Biochemist: The target is a bacterial VOC family protein: MQKDERGGTQVVYPFLRYADAPAAIDWLVTAFGFEKHAVHADGAGGIAHAQLTLGTGMVFVSSMRGDARERPPGDLNFDGGISIYVEDVDGHFERAQAAGAEIISVPVDQPYGARDYACRDPEGNLWSFGNYHP

The starting minibinder is: MEIFEYENAKEIVVTYKGLEIDIFLDYVLQEIYIALDLPYQGIGVIYEVDKDLTVEENQQKRLEVAKEMLN

Co-folded model of the target and the binder:
């Protein structure tokens, strides 16, 4: 199994850019329990490419380059979000809330048979964490 | 095409049909990360480096595949 040392296979990875990627990575580790799998500095105080894992899931993180892709402030409710599996939804929620995540939806049981919550990170990216098995 | 050199990696970025194709070759893990980059978020995939090709050949190969997928 080619890249499946984590007990599952993910083939498409969400990719996020942050204005302060080093700080965002540290926050994601603290708030959501991600682990750093790979981190490449860009030589200018930012992150050229990073990979963070949570369970069998992975996301990519990099710095915004600031030259052509400045995020407009204020309209984050219409951006795409990232959905990640966690077994202990309520415990994960409490951890995220304690770290200062902006809670959008508290943990609730959903009609599709899973429990989830949603929040925004400090740069306004939307995250959902739940125990849905498709 | 923009080219970035890092201590343990080489990255090329190409704008094609309004998207940025980002090809990041990691010398330590011997992997290539391909990302299709929208203004604030995107998606990526990982391939193993073809050890029979140079860094530049690996990156060009993946760029050509990404462009074909967008056609």

Structural biologist: However plausible they seem, all the structures and binding effects here are computed, not measured.

Biochemist: Is the binder swap Gln60→Glu predicted to raise affinity, lower it or leave it alone?

Structural biologist: Predicted affinity is about unchanged, so the starting sequence remains the working design. Neither side chain at this helix position keeps in touch with the target, so the new charge probably has little to act on.

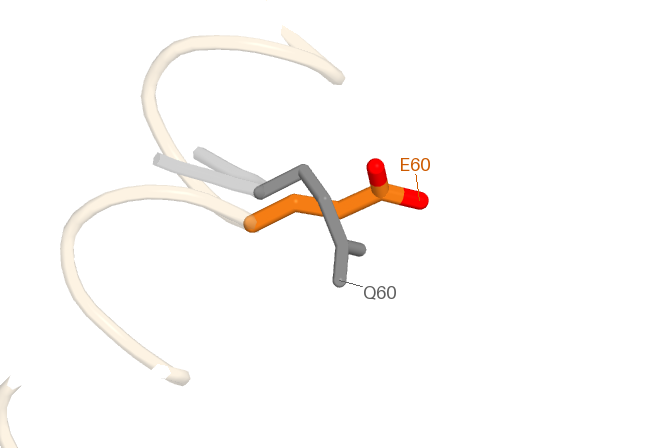
Gln60→Glu, with the old side chain gray and the new orange; target residues, blue in these close-ups, are too distant to appear. Dashes in these pictures mark polar contacts in a single prediction; the text follows the consensus of the predictions, so the two can differ.

Biochemist: Does Asn8→Phe improve on the working design?

Structural biologist: No, it is a predicted step backward. This loop asparagine only grazes the target's His40, and with phenylalanine the complex cannot be modelled reliably. The loop may favor a small polar residue.

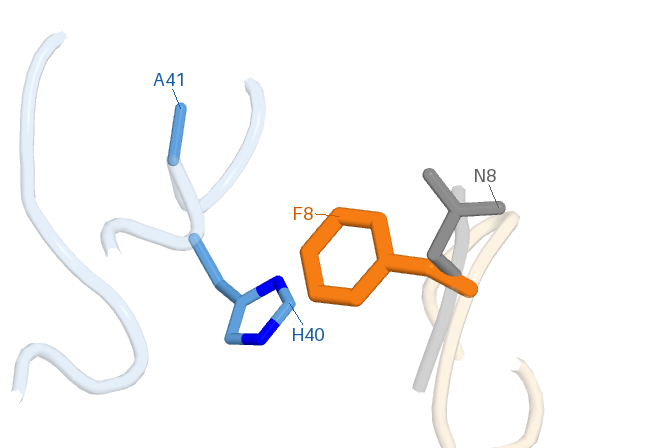
Asn8→Phe with target His40 and Ala41.

Biochemist: Could Tyr33→Met give a tighter hold?

Structural biologist: No, a looser hold is expected. From the binder's fourth strand, tyrosine rests against the target's His49, Gln51 and Phe60. Methionine leaves the binding mode uncertain; perhaps a flexible chain is a poor substitute for that ring.

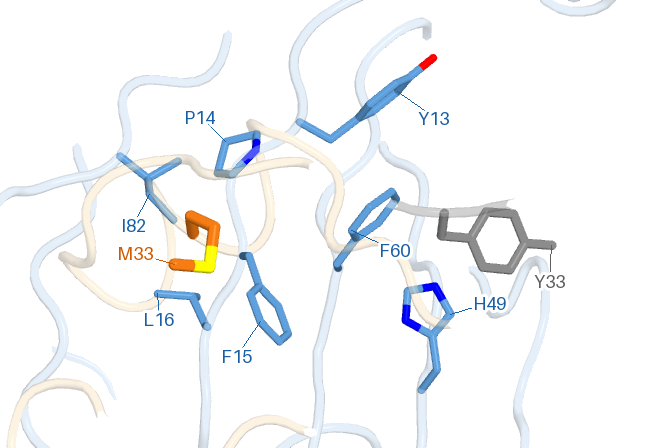
Tyr33→Met, laid onto the earlier design's pose, with target residues including Tyr13, Phe15, His49 and Phe60.

Biochemist: How would you categorise Phe24→Ser?

Structural biologist: Strongly affinity-reducing, by prediction. This third-strand ring lies against the target's His40, Ala48 and His49. The serine variant has no dependable placement, plausibly because so small and polar a residue cannot cover that patch.

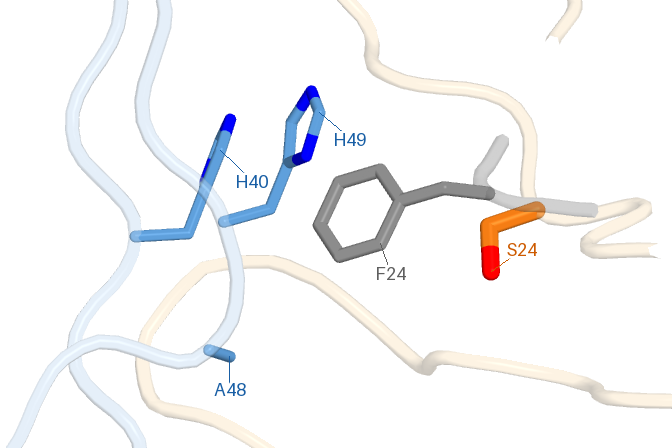
Phe24→Ser with target His40, Ala48 and His49.

Biochemist: Is Ile43→Tyr an improvement?

Structural biologist: No, it is predicted to be roughly equal, so isoleucine stays. Both residues, on the fifth strand, touch the target's Val12. Tyrosine also reaches target Pro14, but the extra contact brings no evident benefit.

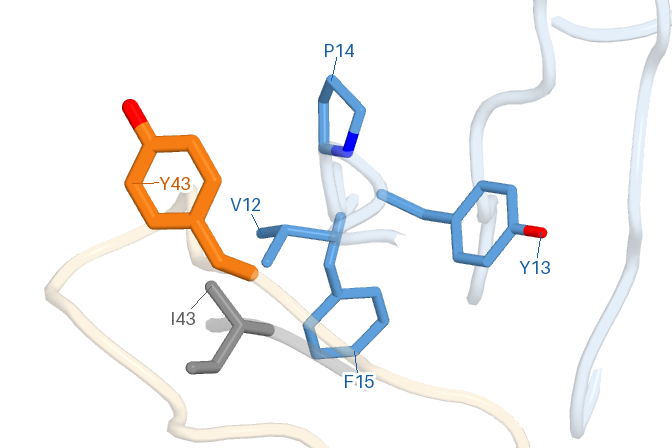
Ile43→Tyr with target Val12, Tyr13, Pro14 and Phe15.

Biochemist: Might Arg62→Tyr strengthen the grip?

Structural biologist: Yes, the modelled grip is tighter, and this becomes the working design. Neither residue at this helix position engages the target, and the binder's Tyr40 even loses touch with target Arg71. The contacts don't explain the gain.

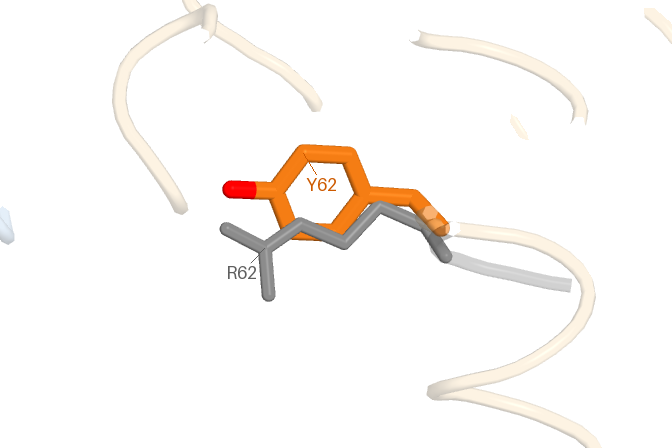
Arg62→Tyr, with no target residue near enough to draw.

Biochemist: Which way does Gly44→Ala move affinity?

Structural biologist: Down, in the prediction. This fifth-strand glycine makes a backbone hydrogen bond with the backbone of target Tyr13. Alanine keeps it and adds contact with target Phe60. I infer that the methyl group crowds a close fit between the strands.

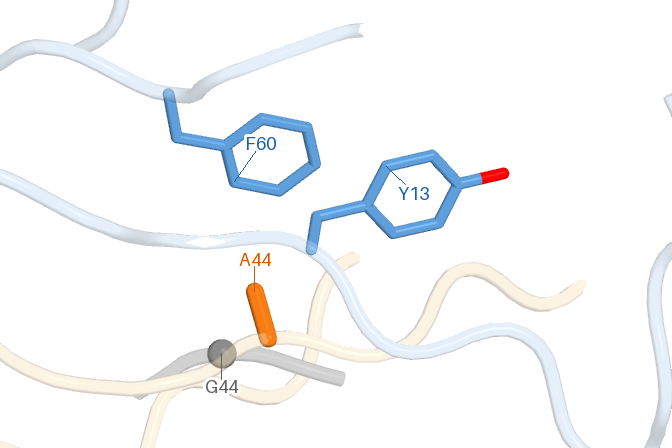
Gly44→Ala with target Tyr13 and Phe60.

Biochemist: Does Asp26→Met beat the working design?

Structural biologist: No, it is predicted to be a large step backward. The third-strand aspartate sits against the target's His40 and hydrogen-bonds to it. Methionine is a poor hydrogen-bond partner, which may be why no convincing complex emerges.

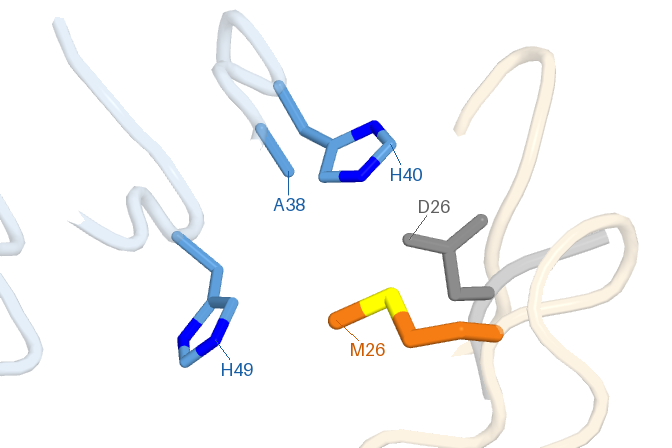
Asp26→Met with target Ala38, His40 and His49.

Biochemist: Could Gly44→Ser tighten the hold?

Structural biologist: No, the computed hold is looser. Like alanine, serine preserves the backbone bond to target Tyr13 and meets target Phe60. Even a new salt bridge from binder Asp37 to target Arg65 doesn't compensate. Polar or nonpolar, a side chain here seems to intrude.

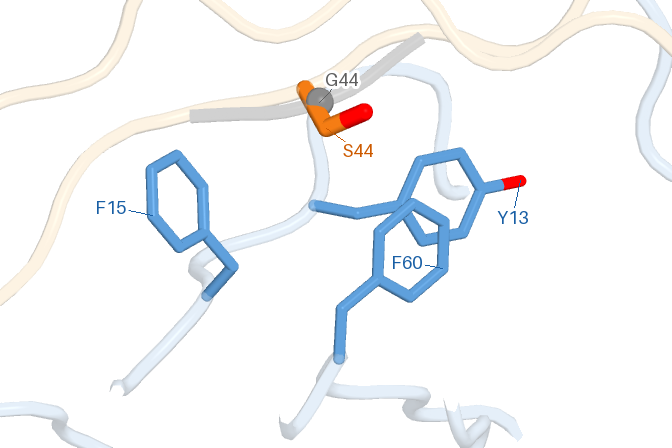
Gly44→Ser with target Tyr13, Phe15 and Phe60.

Biochemist: Where does Tyr33→Leu fall: enhancing, reducing or neutral?

Structural biologist: It is predicted to reduce affinity. Leucine still touches the target's His49 and Phe60 but no longer reaches Gln51. Together with methionine, this suggests that hydrophobic bulk alone cannot replace tyrosine.

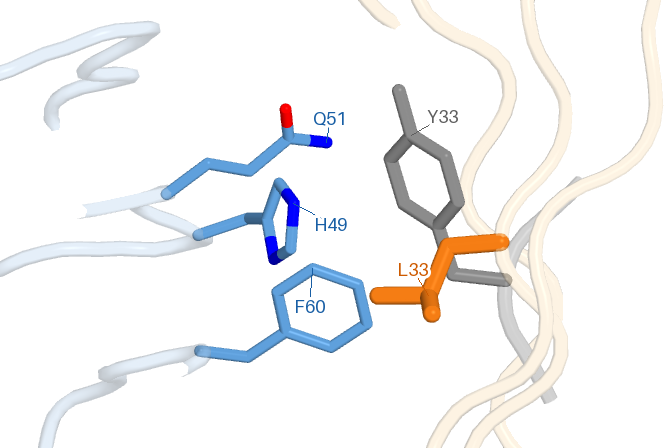
Tyr33→Leu with target His49, Gln51 and Phe60.

Biochemist: Is Ile46→Ala a step forward?

Structural biologist: No, a step back in the predictions. This fifth-strand isoleucine nestles against the target's Lys3, Tyr13 and Phe60, while alanine merely brushes its Thr9, Val11 and Tyr13. The shorter side chain probably leaves the aromatic patch underfilled.

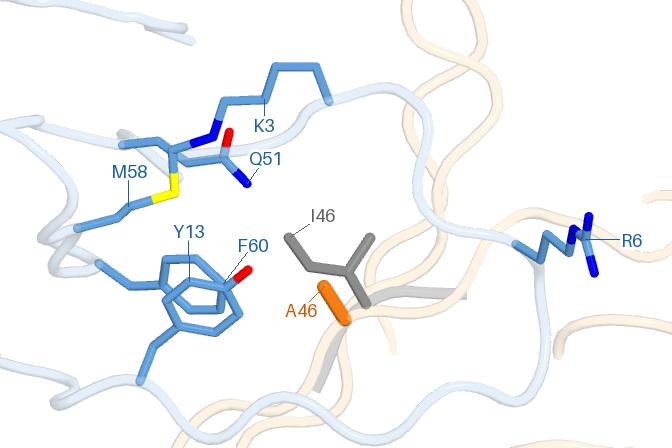
Ile46→Ala with target residues including Lys3, Tyr13, Met58 and Phe60.

Biochemist: Could Tyr27→Leu together with Gln59→Phe give a firmer hold?

Structural biologist: Yes, a much firmer one is predicted, and both enter the working design. Neither loop position 27 nor helix position 59 has lasting contact with the target, before or after. Elsewhere, binder Glu20 gains a salt bridge to target Arg17 and binder Asp37 settles against that arginine, while binder Asp26 sits less snugly against target His40. The effect may be indirect, and neither swap can be credited alone.

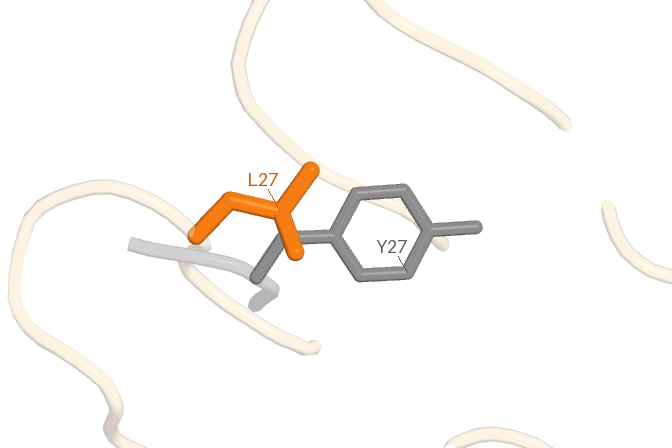
Tyr27→Leu, with no target residue within drawing range.

Biochemist: How would you classify Glu11→Gln with Gly44→Trp?

Structural biologist: As sharply affinity-reducing in the modelling. Glu11, on the second strand, forms a salt bridge with target Arg65, and Gly44 pairs with the backbone of target Tyr13. With both swapped, the binder has no trustworthy placement. Crowding by tryptophan would fit the alanine and serine results, but the lost charge could matter too.

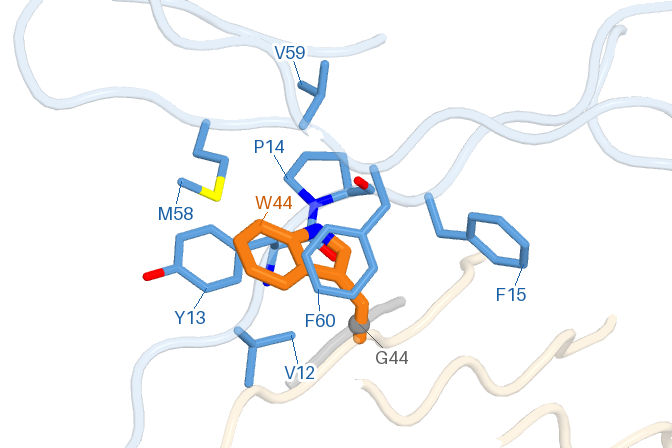
Gly44→Trp, laid onto the earlier design's pose, with target residues including Tyr13, Phe15, Met58 and Phe60.

Biochemist: Does Tyr6→Trp plus Tyr40→Ile improve on the working design?

Structural biologist: No, the pair is predicted to be far worse. On the first strand, tryptophan keeps tyrosine's contacts with target Asp42 and Ala48. Loop residue Tyr40 leans on target Phe78 in the working design, and isoleucine loses that contact. That loss is a possible cause, though the larger ring at 6 may also contribute.

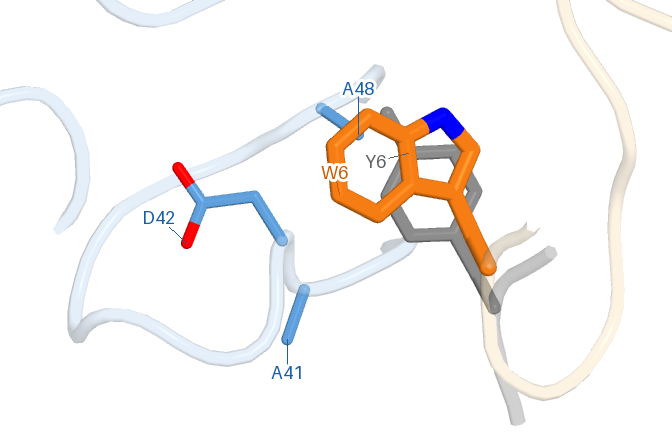
Tyr6→Trp with target Ala41, Asp42 and Ala48.

Biochemist: Would Tyr33→Phe make the binder hold tighter?

Structural biologist: No, the expected hold is much looser. Phenylalanine touches the same target residues, His49, Gln51 and Phe60, so the contacts don't account for so large a drop. All the replacements here lack tyrosine's hydroxyl, and Tyr33 hydrogen-bonds to target Gln51 in some variants. The hydroxyl may therefore matter, although the working design doesn't show that bond.

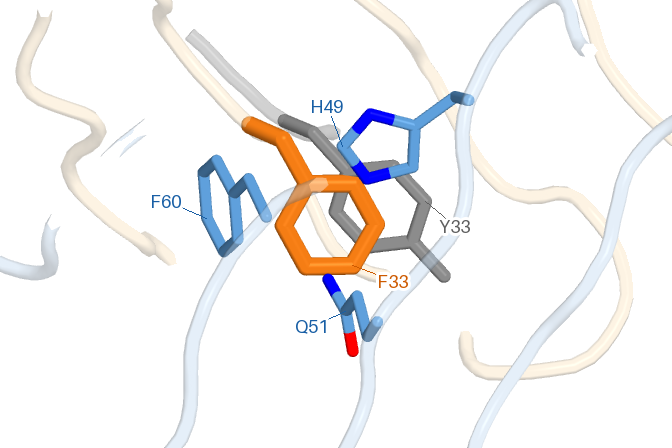
Tyr33→Phe with target His49, Gln51 and Phe60.

Biochemist: What category does Ala35→Ile belong in?

Structural biologist: Affinity-enhancing, by prediction, and it joins the working design. On the fourth strand, alanine touches only target Phe15, whereas isoleucine reaches Phe60 too. Binder Tyr33 gives up its own contact with Phe60 and hydrogen-bonds to target Gln51. The larger branched side chain probably fills the space by those phenylalanines better.

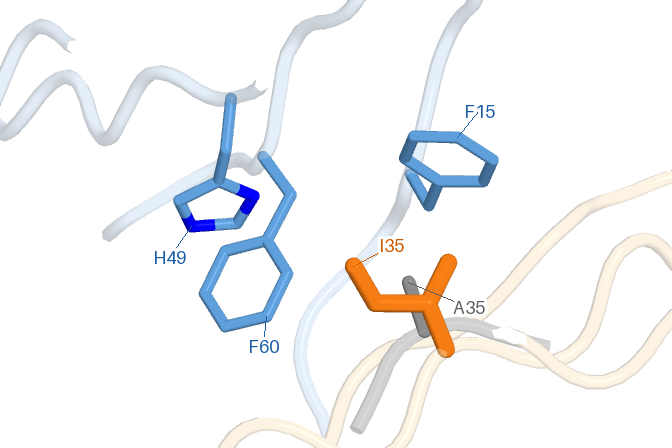
Ala35→Ile with target Phe15, His49 and Phe60.

Biochemist: Is Phe24→His better than the working design?

Structural biologist: No, it is computed to be much worse. Histidine keeps target Ala48 and His49 but loses His40, and the bond from binder Tyr33 to target Gln51 disappears. As with serine, a smaller, more polar residue seems unable to do phenylalanine's job.

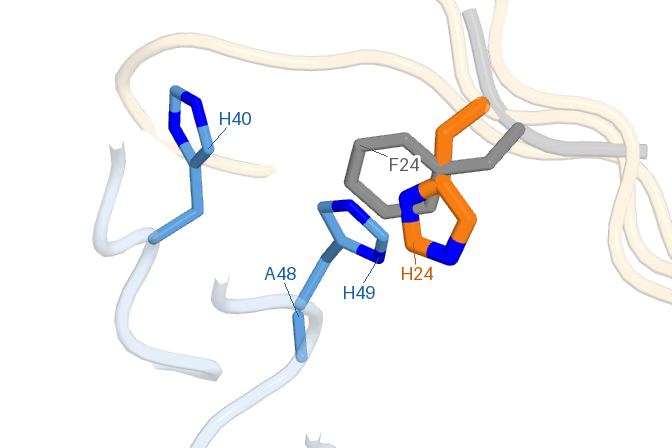
Phe24→His with target His40, Ala48 and His49.

Biochemist: Could Asn8→Arg firm up the grip?

Structural biologist: No, the predicted grip weakens. Arginine, like asparagine, only skims target His40, while binder Asp22 loses its salt bridge to target Arg17. Phenylalanine also fares worse here, so a large residue may unsettle this loop.

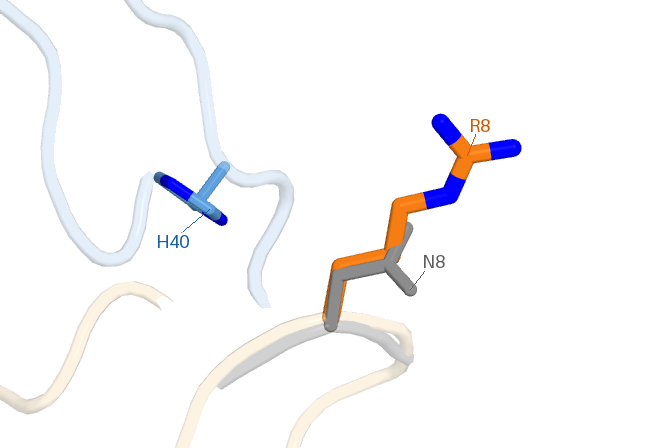
Asn8→Arg with target His40.

Biochemist: Does Leu29→Thr enhance affinity, reduce it or neither?

Structural biologist: Neither, in the prediction, so leucine stays. This loop residue has only glancing contact with target His37 and Ala38, which threonine loses. Binder Ala9 and Asp26 also sit less closely against target His40, at no evident cost.

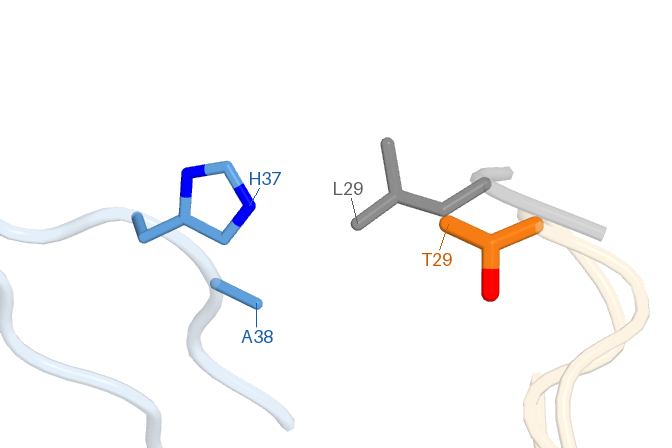
Leu29→Thr with target His37 and Ala38.

Biochemist: Which design comes out best overall?

Structural biologist: The one carrying Tyr27→Leu, Ala35→Ile, Gln59→Phe and Arg62→Tyr. It is predicted to bind far better than the start, with a confidently modelled interface.

Its sequence is: MEIFEYENAKEIVVTYKGLEIDIFLDLVLQEIYIILDLPYQGIGVIYEVDKDLTVEENFQKYLEVAKEMLN

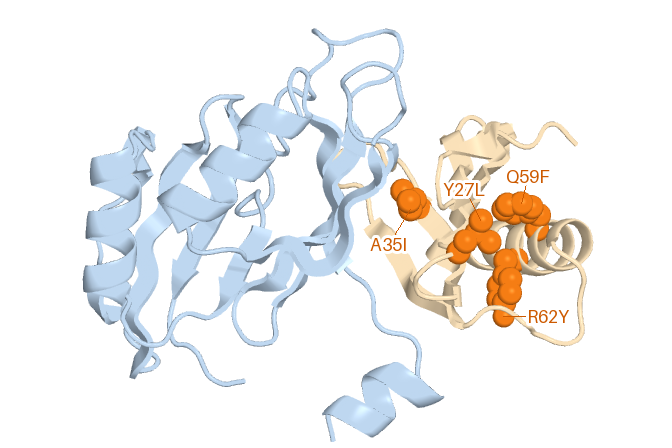
The final complex, with the target pale blue, the binder pale orange and side chains that differ from the start as orange spheres.

Biochemist: What does this target want from a binder?

Structural biologist: The predictions favor a binder that pairs with the target's strand, backbone to backbone, through Gly42 to target Phe15 and Gly44 to target Tyr13. Beside that pairing, they favor substantial hydrophobic side chains: Ile35 against target Phe15 and Phe60, and Ile46 against target Tyr13 and Phe60.

Around the target's histidines, the preferences look specific: phenylalanine at binder position 24, aspartate at 26 to hydrogen-bond with His40, and tyrosine at 33 to meet His49 and Gln51. The binder's acidic Glu11, Glu20, Asp22 and Asp37 form salt bridges with the target's Arg17, Arg65 or both, though none is tested alone. Away from the interface, the predictions also favor Tyr62 and the combination of Leu27 and Phe59, for reasons that remain unclear.

They argue against any side chain at 44, smaller polar residues at 24, methionine at 26, replacing tyrosine at 33, trimming 46 and adding bulk at 8. Extra contact alone is no guarantee: reaching target Phe60 comes with a predicted gain from position 35, but a loss from position 44.